# Shaping a helical minibinder against A9BAB2

An arginine stood out on the target, the protein with UniProt accession A9BAB2. In the starting complex, a 120-residue minibinder engaged it in two ways at once, with two glutamates pairing with its charge and a tryptophan resting against it. All structures and outcomes described here came from computation, and none was measured in the laboratory.

Target sequence: MRQRLTVSESKAIFHKEFPFVVPAVYRRLVDELIVELNLLKNQERFVADGVFAIGLTSIFLDFTKGYKPENQKGILLEAICKCTGFSASNLEQIALEAKKLANGLNTNEIKSLITDNNRDEKESTYKLINKNNHYSRIIAIGIYKLVDMQSNGFNKEEATENSYLDLVNNFGYTKERVEKDVNLYKSSLDKIEKALELIEMNIKDEKRRNKERVSRTKPGQ

Starting binder: SDEELYQRAESLKESGQFDQARDIFSRVVQRYPDHAKAWRELGRTLQEMGDYQRAVDSFRQAISMNPEDVDAYKRMAESLRRMGQYWEAIEMYWRALEINPDDEQIYRALEEAYRLYWEE

That arginine, Arg28, belonged to a mostly helical surface where charged side chains surrounded the nonpolar Val7, Val35, Leu39 and Leu184. The binder faced it with its sixth and seventh helices and its tail. Below, positions 87 to 120 are the binder's, and all others are the target's. Each variant was compared with the template, the best design up to that point.

## W94E and Y107E

The swaps W94E and Y107E were expected to hurt binding severely. On the binder's sixth helix, Trp94 had covered target Arg28, Asp31, Glu32 and Val35. On the seventh, Tyr107 had touched Val7, Lys11 and Val35 and hydrogen-bonded to the lysine. With glutamate at both positions, no reliable binding arrangement emerged. Lost aromatic surface and repulsion from the target's acids were plausible causes, though the two swaps could not be judged separately. The starting design remained the template.

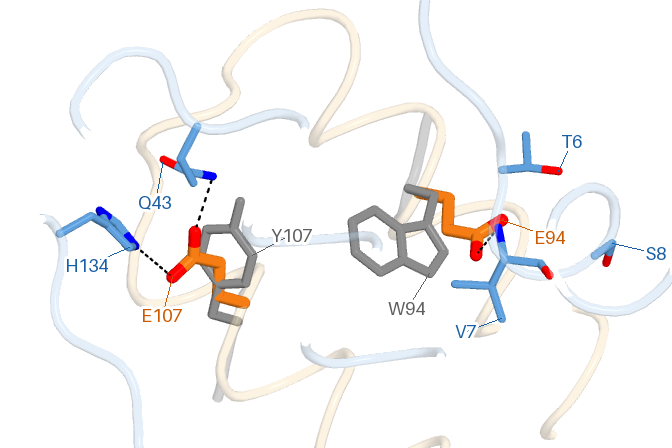
W94E and Y107E, with the old binder laid onto the new pose, showing old side chains in gray, new ones in orange and target Thr6, Val7, Ser8, Gln43 and His134 in blue. These views use one predicted model apiece and draw its polar contacts as dashes; the text counts only contacts that most of the models share.

## W87Y and E119Y

A variant carrying W87Y and E119Y outperformed the template in silico and replaced it. Tyr87, on the sixth helix, kept the tryptophan's contact with target Leu184. Near the end of the seventh, Glu119 had lacked a steady partner, whereas Tyr119 lay against His134 in a target loop.

Elsewhere, binder Asp102 gained a salt bridge to Lys11, and Tyr107 and Tyr114 gained hydrogen bonds to Asp31 and Glu32, respectively. The Glu98 bridge to Arg28 disappeared, as did the contacts of Trp94 with Val35 and Tyr114 with Leu39. The new ring contact may have contributed, but neither swap was tested alone.

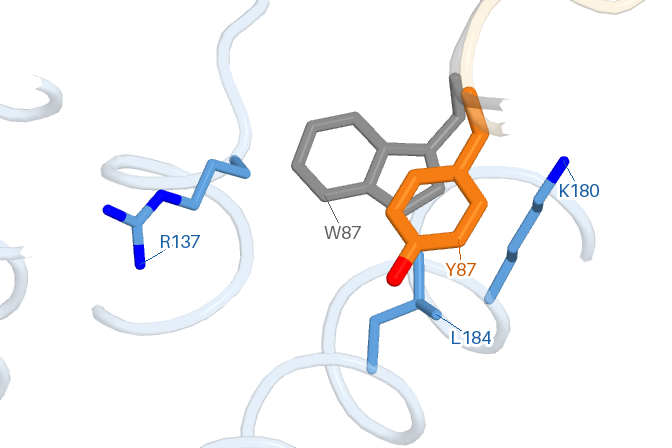
W87Y beside target Arg137, Lys180 and Leu184.

## W118Y

On its own, W118Y was computed to be neutral, and it was not kept. Trp118, on the seventh helix, had spread over target Glu36, Leu39, Leu40, Tyr135 and Ser136, with a backbone hydrogen bond to Arg177. The smaller tyrosine touched Tyr135, Ser136 and Arg137 and hydrogen-bonded to Glu36. This new polar interaction may have offset the lost leucine contacts.

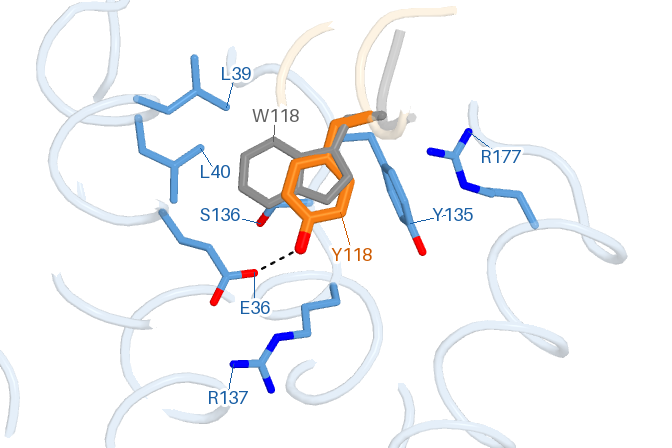
W118Y among target Glu36, Leu39, Leu40, Tyr135, Ser136, Arg137 and Arg177.

## I90L, W118Y and Y119E

Combining I90L, W118Y and Y119E left predicted binding about the same. Neither isoleucine nor leucine at position 90, on the sixth helix, held a steady target contact. Tyr118 again bonded to target Glu36, while Glu119 only grazed Gln43 and His134. The ring at 119 therefore seemed dispensable in this combination. The template stayed in place.

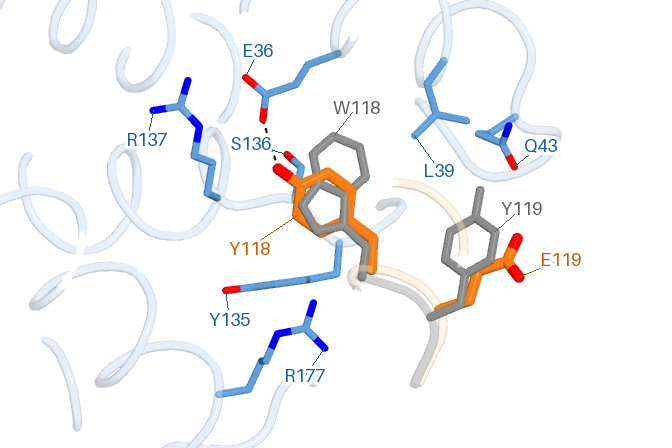
W118Y and Y119E with target Glu36, Leu39, Gln43, Tyr135, Ser136, Arg137 and Arg177.

## Y119S

The single swap Y119S was computed to be unfavorable and was set aside. Serine gave up the contact with target His134 and merely brushed Arg177. Binder Tyr107 lost its hydrogen bond to Asp31, Trp118 its backbone bond to Arg177, and Tyr114 its packing against Glu32, although some packing appeared elsewhere. Since glutamate had been tolerated at 119 alongside Tyr118, the cost of removing the ring probably depended on its replacement or on its neighbor.

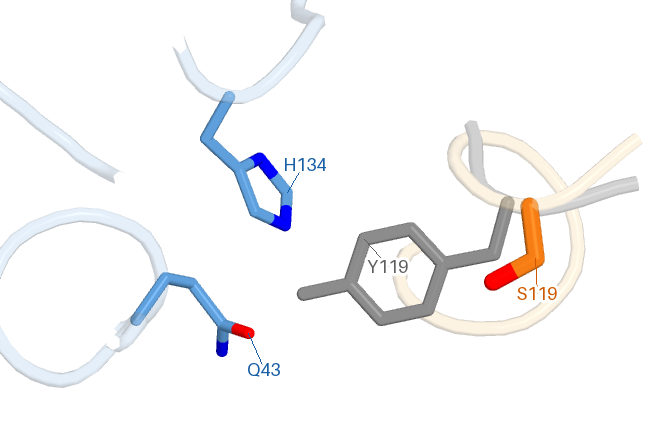
Y119S near target Gln43 and His134.

## Y87F, W118Y and Y119E

Together, Y87F, W118Y and Y119E were expected to help slightly, and all three entered the template. Phe87, lacking the tyrosine hydroxyl, met target Lys180 as well as Leu184. Tyr118 hydrogen-bonded to Glu36 and the backbone of Arg137 while nestling against Leu39 and the stretch from His134 to Arg137. Glu119 left His134 and scarcely reached Gln43. Binder Glu91 gained a salt bridge to Arg137 and contact with Leu184, and Tyr117 settled against Arg177.

The same swaps at 118 and 119 had been neutral in the company of I90L. This hinted that phenylalanine suited the hydrocarbon parts of Lys180 and Leu184, although the two variants also differed at position 90.

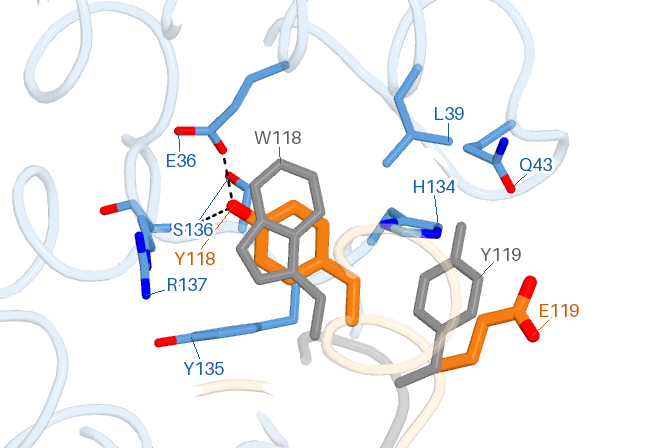
W118Y and Y119E against target Glu36, Leu39, Gln43 and His134 through Arg137.

## F87Y and W94Y

With F87Y and W94Y, the binder underperformed in silico by a wide margin, and both swaps were dropped. Tyr87 retained target Leu184 but lost Lys180. Tyr94 retained Arg28, Asp31 and Glu32 but lost Val35. Binder Glu91 also let go of Arg137 and Leu184, and Tyr107 lost its bond to Asp31.

Tyr87 had been acceptable earlier, so the smaller ring at 94 was the likelier cause, though it was not isolated. The missing Val35 contact was an incomplete explanation, because Trp94 had also lost it in an improved variant.

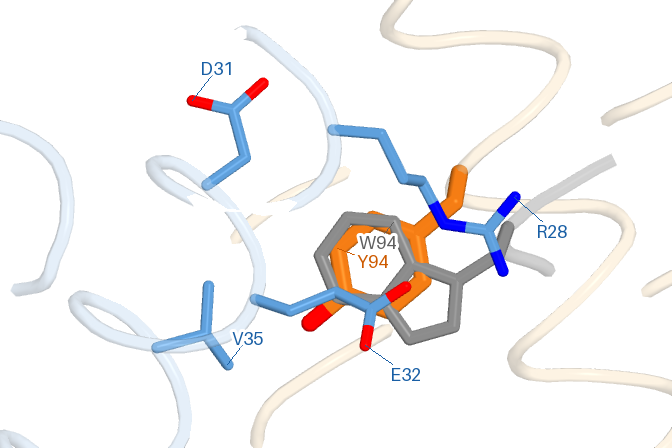
W94Y facing target Arg28, Asp31, Glu32 and Val35.

## F87W and E88Y

No appreciable change was computed for F87W with E88Y, so the template stood. Trp87 touched target Leu184 without reaching Lys180, and its neighbor at 88 had no steady contact before or after. Binder Glu91 again lost Arg137 and Leu184, and Tyr118 lost His134. Those contacts were apparently not essential, and position 87 seemed able to accommodate rings of different sizes.

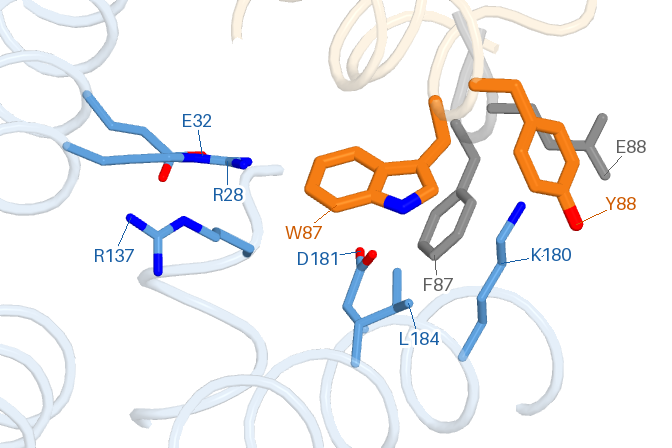
F87W and E88Y with target Arg28, Glu32, Arg137, Lys180, Asp181 and Leu184.

## R108A

The R108A variant ran level with the template in silico and was not adopted. Neither the long arginine nor the short alanine at this seventh-helix position engaged the target steadily. Binder Leu110 picked up Val35, and Glu111 bonded to the backbone of Leu39, without evident benefit.

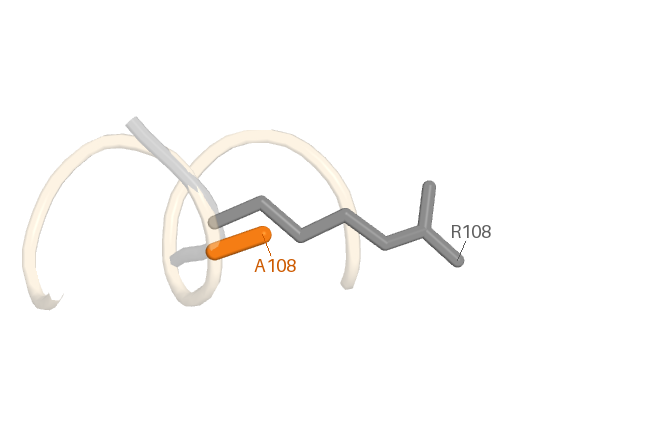
R108A, with no target residue close enough to be drawn.

## W94R, E104L and Y118L

The combination of W94R, E104L and Y118L was computed to be strongly unfavorable and was discarded. The binder could no longer be placed reliably on the target. The swaps removed the indole over Arg28, Asp31, Glu32 and Val35, a seventh-helix hydrogen bond to Ser8, and the tyrosine that bonded to Glu36 and Arg137. The result fitted an important role for Trp94, but any of the three losses could have contributed.

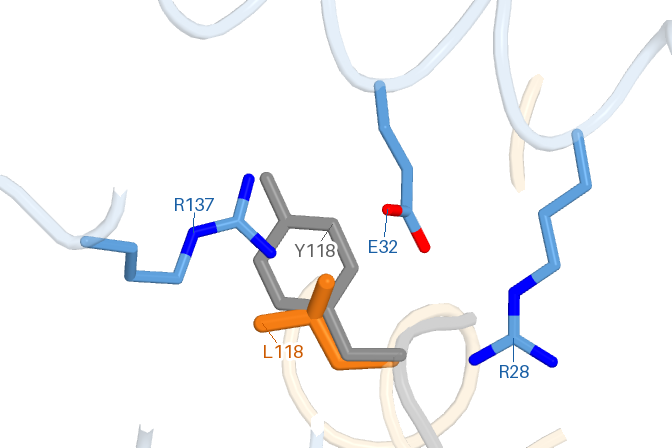
Y118L, with the old binder laid onto the new pose and target Arg28, Glu32 and Arg137 drawn.

## R95A and R115Q

Pairing R95A with R115Q was expected to help a little, and this variant became the template. Position 95, on the sixth helix, had no steady target contact in either form. On the seventh, Gln115 leaned on target Leu39 just as the arginine had. Removing two positive charges might have eased the approach to an arginine-rich site, but the contacts did not explain the gain.

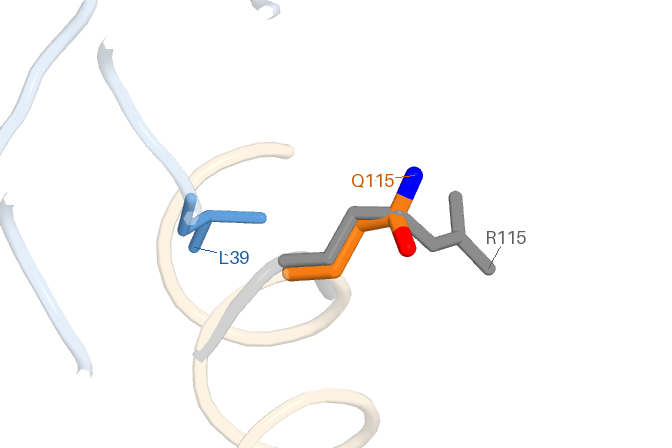
R115Q next to target Leu39.

## Y107F and Q115R

The variant with Y107F and Q115R slightly outperformed the template in silico and was carried forward. Phe107 gave up hydrogen bonds to target Lys11 and Asp31, kept Val7 and Val35, and rested against Asp31. The restored Arg115 still touched Leu39. A hydroxyl must shed water to bond across an interface, so the one on Tyr107 may have offered little net benefit. The gain could not be assigned to either swap alone.

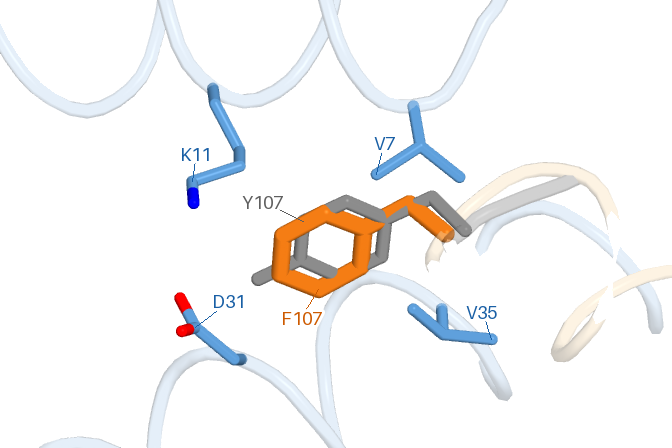
Y107F amid target Val7, Lys11, Asp31 and Val35.

## I90D

I90D was expected to hurt greatly and was rejected. Ile90 had only skimmed target Arg137, whereas Asp90 formed a salt bridge with it. Some packing was added elsewhere, but binder Glu91 lost its own bridge to Arg137, and Phe87 and Glu88 both lost hold of Lys180. Leucine had been tolerated at 90 in an earlier combination, which suggested a need for nonpolar bulk. A short, charged side chain may have been costly to bury or may have unsettled the helix.

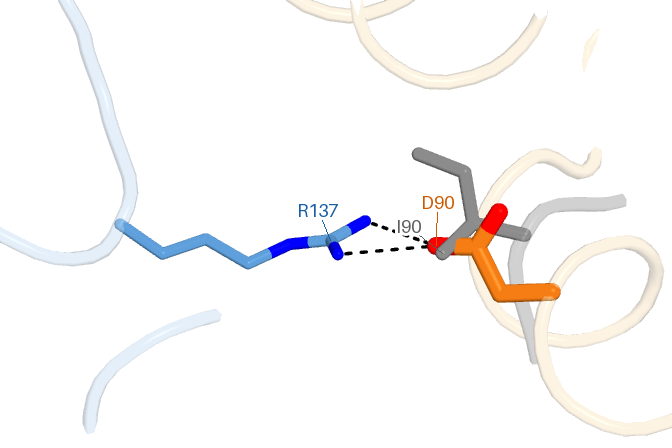
I90D beside target Arg137.

## E120Q

E120Q made essentially no computed difference and was not retained. The binder's terminal Glu120 had hydrogen-bonded through its backbone to target Arg177, which Gln120 hardly touched. New contacts from binder Glu111 to Val7 and Asn38, and from Tyr118 to Glu36, may have compensated, or the terminal bond may have mattered little.

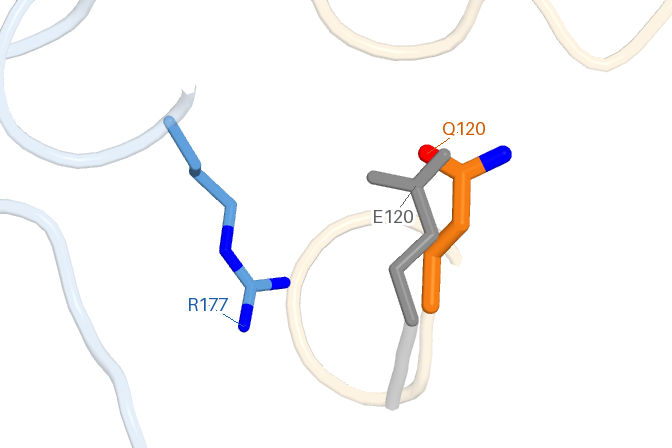
E120Q near target Arg177.

## The resulting design and the target's preferences

The best design was the template established by Y107F and Q115R. It differed from the start by W87F, R95A, Y107F and W118Y, far outperformed it in silico, and had a confidently predicted interface.

Final binder: SDEELYQRAESLKESGQFDQARDIFSRVVQRYPDHAKAWRELGRTLQEMGDYQRAVDSFRQAISMNPEDVDAYKRMAESLRRMGQYFEAIEMYWAALEINPDDEQIFRALEEAYRLYYEE

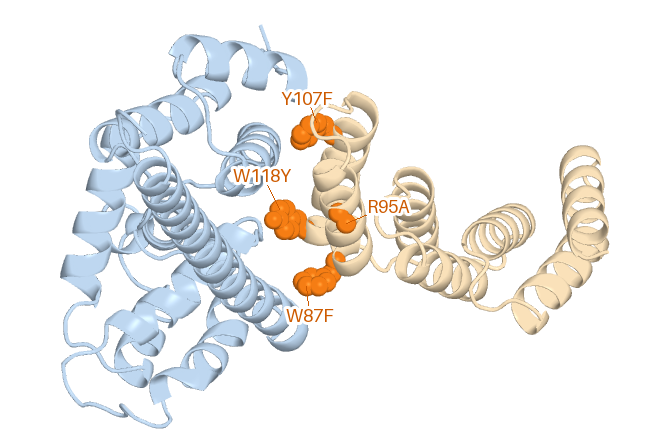
The whole final complex, with the target in pale blue, the binder in pale orange and side chains that differ from the start as orange spheres.

The predictions favored a binder that laid aromatic rings across the target's mixed charged and nonpolar surface. They preferred tryptophan at 94, over Arg28, Asp31 and Glu32. Phenylalanine or tyrosine served at 107, against Val7 and Val35, and all three rings served at 87, against Leu184, with phenylalanine at both positions in the best design. Position 118 accepted tryptophan or tyrosine, the latter bonding to Glu36 and the Arg137 backbone.

Binder Tyr114 and Tyr117, never varied, added packing and hydrogen bonds to target Glu32 and Asp181, respectively. Acidic side chains complemented the target's bases, with Glu88 meeting Lys180, Glu91 meeting Arg28 and Arg137, and Asp102 meeting Lys11. Swaps at 88, 95, 108, 115 and 120 were tolerated.

The predictions disfavored every combination that replaced Trp94, as well as serine at 119 beside Trp118. At position 90 they favored a nonpolar side chain over aspartate, even though the aspartate made a new salt bridge.